Side-chain changes in a minibinder against GFA

A proline set in a helix presents its nonpolar ring at the binding site on the target, the bacterial glutathione-dependent formaldehyde-activating enzyme GFA. An 86-residue minibinder meets this site with its second and third helices. All structures and shifts in binding described here are computed, and none has been checked by measurement.

Target sequence: MKGTGSSVKGHCRCEKIAFEVSSEPLITMACHCIGCQRMTSSAFSLSSLFPESAFLLTAGEPVIGGLHGSTRHFFCEYCMSWLFTRPEGMDGFVSVRAAMLDNARDYKPFIETYLDEKLEWAVTGAKHSFNKFPPQELFPTLLQEFAVRA

Starting binder: NRRLLRATERLRRAVRYVIEELHRRGLISDEEKAIYMELANAFFIPGELDNPLALGRGVMILAAMKSVFPEAVEELVARSAAREAQ

Structure prediction before any mutation:
């Protein structure tokens, strides 16, 4: 995804809401926390973090759902797909649910978080594993390692 | 495009200013300064600042420094913004 006309499209299950990302992700992660398990009805959520300037809604209007608060989770109100999240304190970023992107096969988890709450059989293959969320001071180093991965 | 470039240039200058000032104040060592500068160089490639990834990565460097020195970084970011307005 080098930027050669390389926007990647995504949409909810029913296709009423559509969006694009115009860059590679900053990082891709699997979160095993119980909240993510409940919101996905799955073992973990898989997300890719993008700068806000790389994210564009192209059709429809998502609604806030899941857990209402300072972190805003955006859903399609018709099919209830969880599409993306705008985390509290991270106004320049959008965490996109990787399964909603058309090239979801390309988004492998690089880190995984909340192993304390992980279902034991849910193997992700992530390179780095954390019992909770990684310390914020470590994040630029993780982003750099992700950027240069082969 | 042009607004992204200007924002990223301002961010690059702010990041480098904060690193230098934290070091001048004795809050980070020579080694820590070198690590942060290496990250800044890797994230802010000349000629490629019109790139959402550069902006996002730069914001993360500031967030990391702020997590360790919240009051100092908040002050220094404000000083950097004031210097940009001159």

Each round makes one change to the working design, the best binder so far.

Q: Binder F43, in helix 2, rests against target P140 and Q144. What does F43->D do?

A: It is predicted to impair binding severely and is dropped. The variant cannot be placed reliably on the target. A short, charged aspartate probably cannot cover the proline as an aromatic ring does.

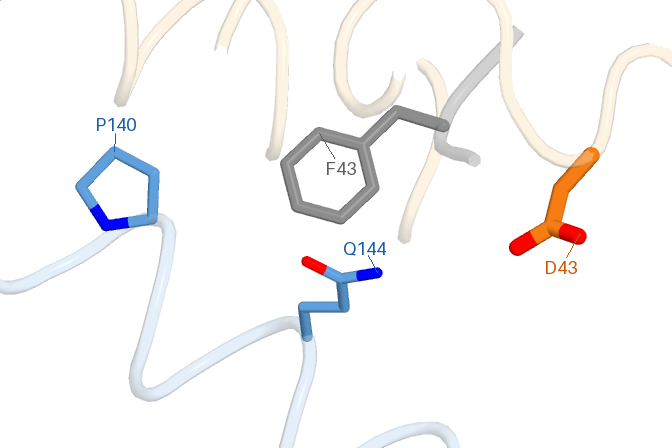
F43->D is laid onto the earlier pose, with the old side chain gray, the new one orange, and target P140 and Q144 blue. Each close-up shows one of several predicted models, with close polar atoms joined by dashes; a bond that most other predictions lack is treated as absent in the text.

Q: In binder helix 3, A64 sits against target E137 and P140. How does A64->I fare?

A: Isoleucine is predicted to impair binding, so alanine stays. No dependable model of the complex emerges, but a branched side chain may be too bulky for this spot.

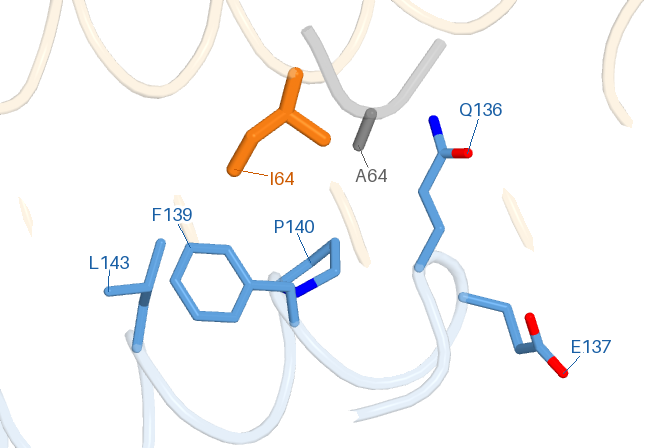
A64->I is shown with target Q136, E137, F139, P140 and L143.

Q: Binder R57, in helix 3, lies against target L26. What follows from R57->V?

A: The change is predicted to impair binding greatly, and arginine remains. The binder's placement becomes uncertain. Arginine's long carbon stem may reach a leucine that valine cannot.

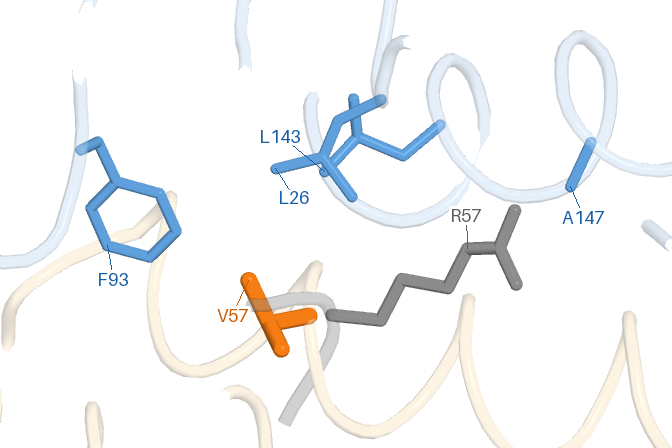
R57->V appears with target L26, F93, L143 and A147.

Q: Binder P52, early in helix 3, touches target P51 and A54. What is the effect of P52->D?

A: Proline is retained, since aspartate is predicted to impair binding sharply. There is no trustworthy bound arrangement to inspect, though a charge plausibly suits these two nonpolar partners poorly.

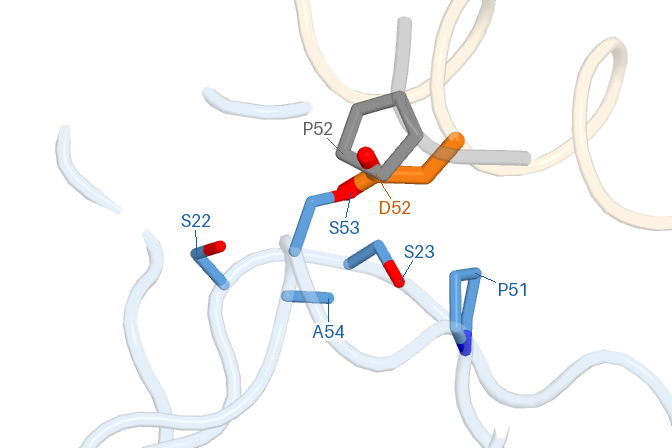
P52->D is overlaid on the earlier pose near target P51, S53 and A54.

Q: Binder F43 covers target P140 and Q144. What happens with F43->I?

A: This is predicted to impair binding heavily and is set aside. The model finds no convincing fit. Isoleucine is nonpolar too, which suggests that the position needs the ring's reach or flat face.

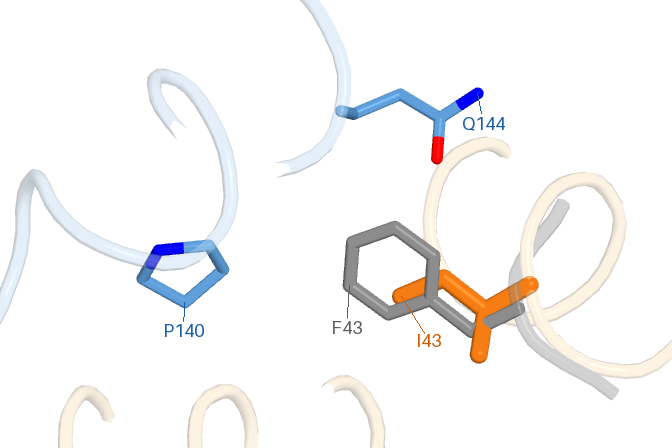
F43->I is drawn beside target P140 and Q144.

Q: Binder L39, one helical turn from F43, also meets target P140 and Q144. How does L39->Y turn out?

A: Tyrosine is predicted to impair binding strongly, leaving leucine in place. The complex is too uncertain to read contacts from. The larger, stiffer side chain may fit less well.

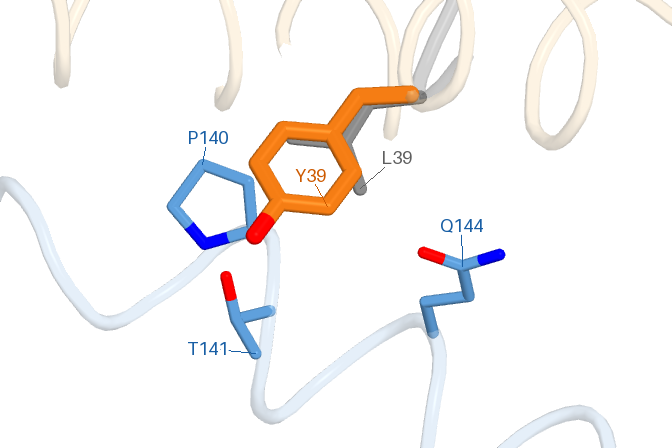
L39->Y is superimposed on the earlier pose with target P140, T141 and Q144.

Q: Binder A63, in helix 3, only grazes target Q136. What does A63->M do?

A: It is predicted to improve binding greatly and joins the working design. M63 lies against target M90 and Q136, while binder I61 gains contact with target P140. The longer nonpolar side chain probably fills space that alanine leaves empty.

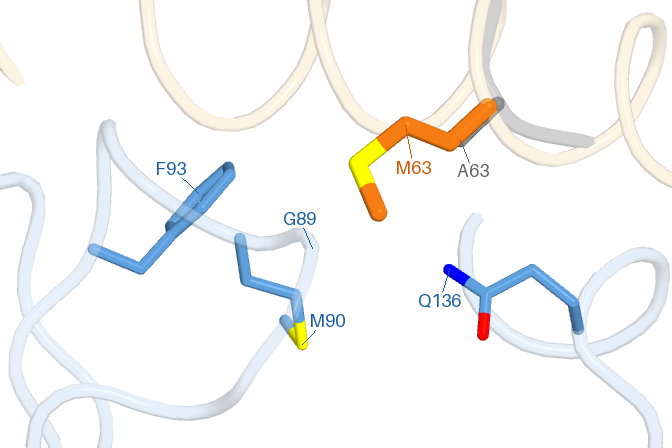
A63->M is shown among target G89, M90, F93 and Q136.

Q: Binder V68, further along helix 3, leans on target E137. What comes of V68->Y?

A: The swap is predicted to impair binding severely, so valine stays. Tyrosine touches target Q136 and E137 and forms hydrogen bonds to E137, including its backbone. However, binder I61 loses target P140, and binder S67 loses target Q136. Accommodating the ring may shift the helix at a cost the hydrogen bonds cannot repay.

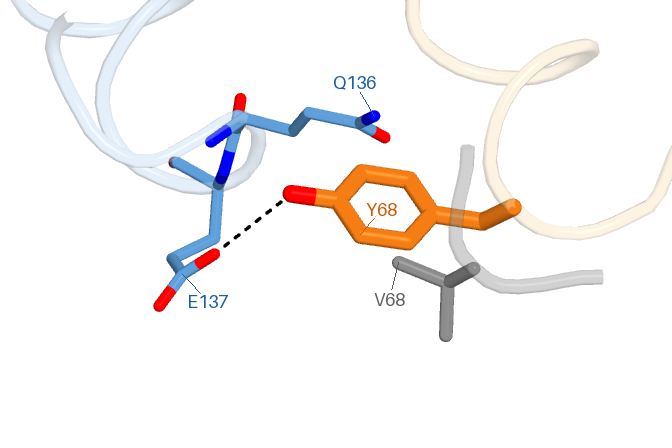
V68->Y appears beside target Q136 and E137.

Q: Binder V59, in helix 3, contacts F93 on a target strand. How does V59->Q fare?

A: Glutamine is predicted to improve binding and is carried forward. It still meets target F93, and binder M63 now reaches that ring too. Valine branches at the beta carbon, right beside the backbone, which helices disfavor, so a longer side chain without that branch may settle better.

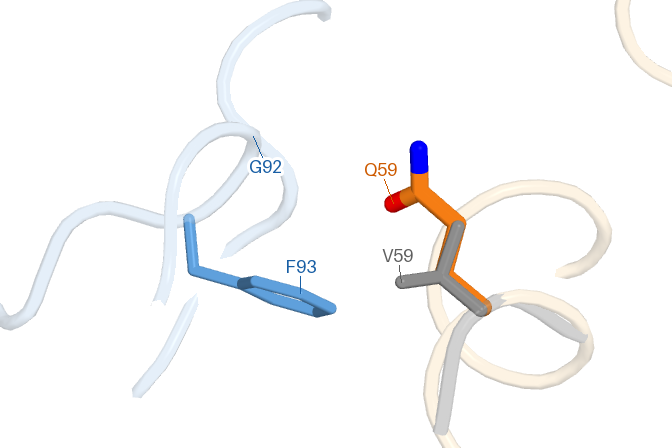
V59->Q is drawn with target G92 and F93.

Q: Binder A64 lies against target E137 and P140. What is the effect of A64->N?

A: Alanine keeps its place, as asparagine is predicted to impair binding sharply. N64 touches target P140 and hydrogen-bonds to the backbone of target Q136, but binder F43 loses P140 and binder V68 loses target E137. Together with the isoleucine result, this suggests room for only a small residue.

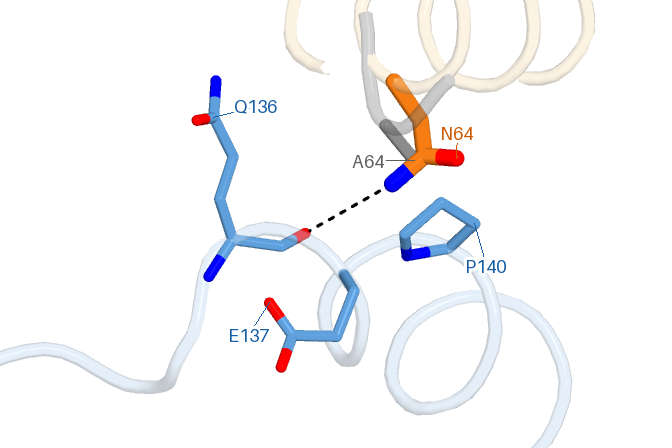
A64->N is shown with target Q136, E137 and P140.

Q: Binder A42, in helix 2, just brushes target Q144. What follows from A42->Q?

A: Binding is predicted to stay about the same, and the change is not adopted. Q42 rests on target Q144 and hydrogen-bonds to it. That bond may merely replace ones both amides would make with water.

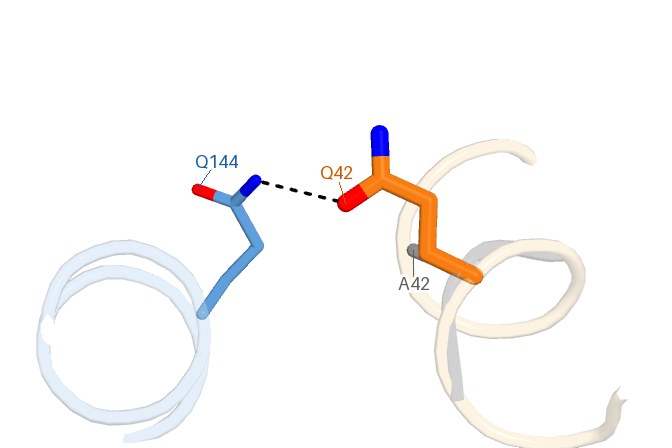
A42->Q appears next to target Q144.

Q: Binder F43 sits over target P140 and Q144. How does F43->G turn out?

A: Glycine is predicted to impair binding greatly and is discarded. It keeps no lasting contact with the target. As with aspartate and isoleucine, losing the ring's broad surface is the likely cost, and glycine may also loosen the helix.

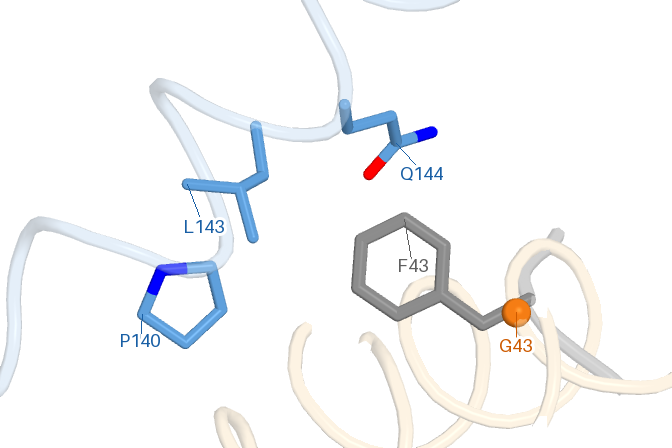
F43->G is drawn with target P140, L143 and Q144.

Q: Binder L53, in helix 3, touches target S23, E24 and L26. What does L53->V do?

A: It is predicted to leave binding essentially unchanged, so leucine remains. Valine keeps target E24 and L26 but loses S23, while binder R57 gains a salt bridge to target E24. The loss and gain may offset each other.

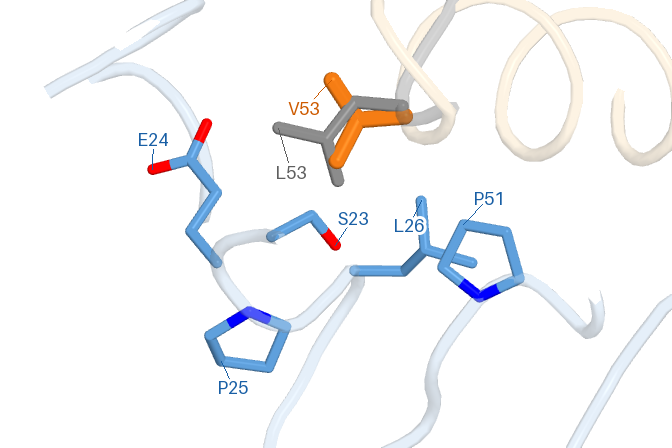
L53->V is shown with target S23, E24, P25, L26 and P51.

Q: Binder Q59 rests on target F93. What happens with Q59->L?

A: Predicted binding holds roughly level, and glutamine stays. Leucine meets the same target ring. Glutamine's advantage over valine therefore seems to come from length or helix preference, since its amide is dispensable.

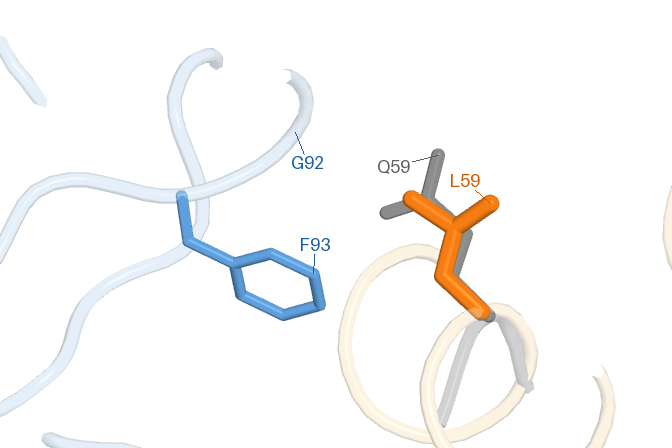
Q59->L appears with target G92 and F93.

Q: Binder L39 contacts target P140 and Q144. What comes of L39->P?

A: Proline is predicted to impair binding severely and is rejected. It makes no persistent target contact, and binder F43 loses target P140. Lacking a backbone amide hydrogen, proline probably distorts helix 2 as well as removing leucine's surface.

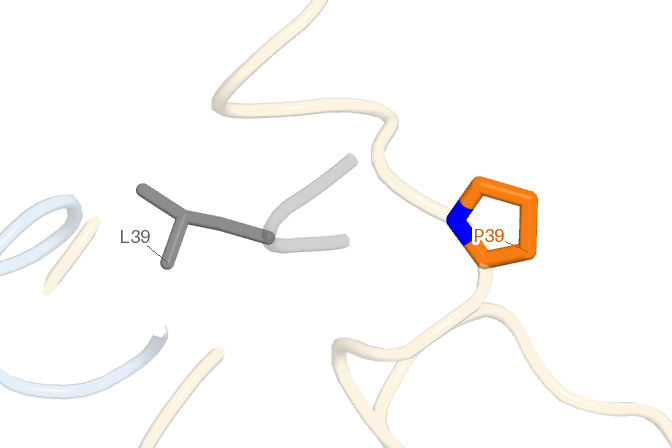
L39->P is shown with the old binder laid onto the new pose and no target residue near enough to draw.

Q: With M63 and Q59 in the working design, binder L39 still meets target P140 and Q144. How does L39->Y fare in this setting?

A: Again it is predicted to impair binding strongly, and leucine is kept. This time tyrosine can be placed, touching target P140, T141 and Q144 and hydrogen-bonding to T141, while binder S67 loses target Q136. The ring may nudge the binder out of its preferred position.

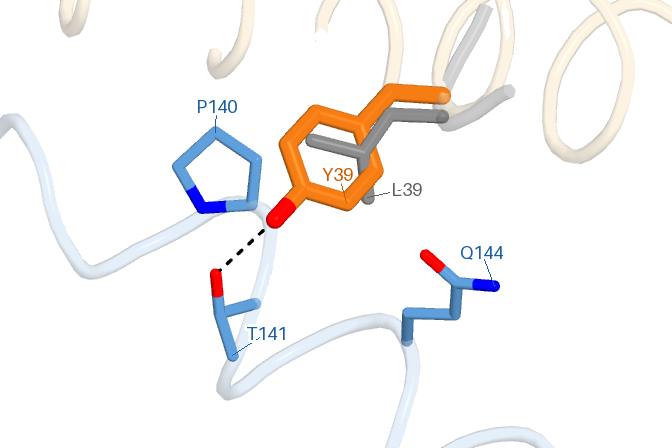
L39->Y is drawn beside target P140, T141 and Q144.

Q: Binder I61, in helix 3, touches target P140. What is the effect of I61->L?

A: The change is predicted to improve binding and enters the working design. Leucine touches the same target proline, so the contacts do not explain the gain. Moving the branch away from the backbone may suit the helix better.

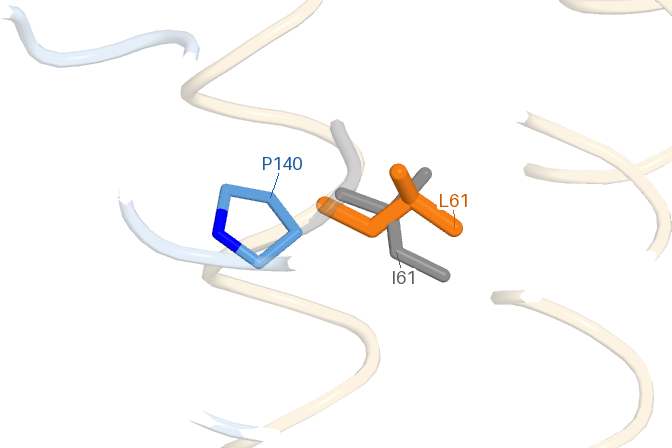
I61->L appears beside target P140.

Q: Binder M63 lies against target M90 and F93. What does M63->L do?

A: Little difference in binding is predicted, and methionine is retained. Leucine keeps both target partners, suggesting that either sizeable nonpolar side chain can fill this space.

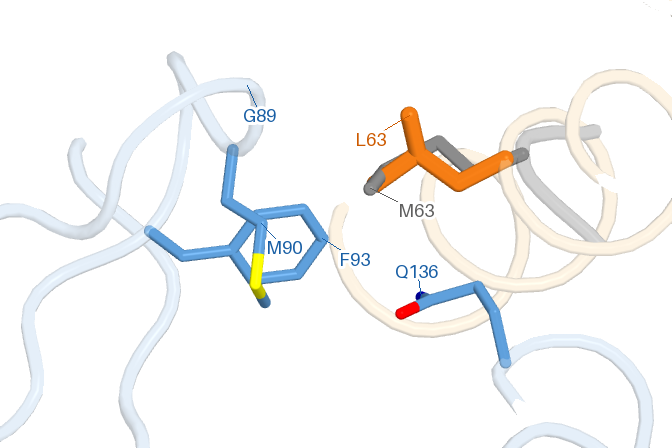
M63->L is shown among target G89, M90, F93 and Q136.

The best design overall carries A63->M, V59->Q and I61->L, which together are predicted to improve binding greatly over the start. Its interface is modelled with confidence.

Final binder: NRRLLRATERLRRAVRYVIEELHRRGLISDEEKAIYMELANAFFIPGELDNPLALGRGQMLLMAMKSVFPEAVEELVARSAAREAQ

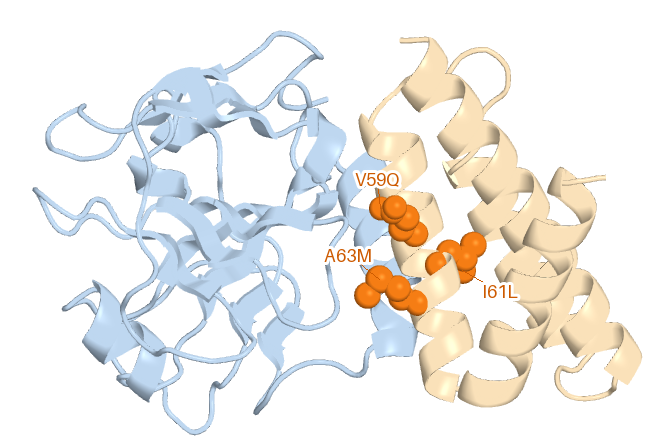
The final complex shows the target in pale blue and the binder in pale orange, with side chains that differ from the start as orange spheres.

The predictions favor a binder that surrounds target P140 with closely fitted nonpolar side chains: leucine at 39, phenylalanine at 43, leucine at 61 and a small alanine at 64. Binder M60, which is never varied, spans target F93, F139, P140 and L143. Toward target M90 and F93, they favor methionine or leucine at binder position 63, with glutamine or leucine at 59 resting on F93. They also favor keeping binder P52 against target P51 and A54, binder R57 near target L26, and binder V68 against target E137. Binder position 53 accepts leucine or valine, and 42 accepts alanine or glutamine.

The predictions argue against removing the binder's ring at 43, enlarging 64, or placing aspartate at 52, valine at 57, proline at 39, or tyrosine at 39 or 68. In these rounds, no change that adds a hydrogen bond to the target is predicted to improve binding, and a close fit appears to matter more.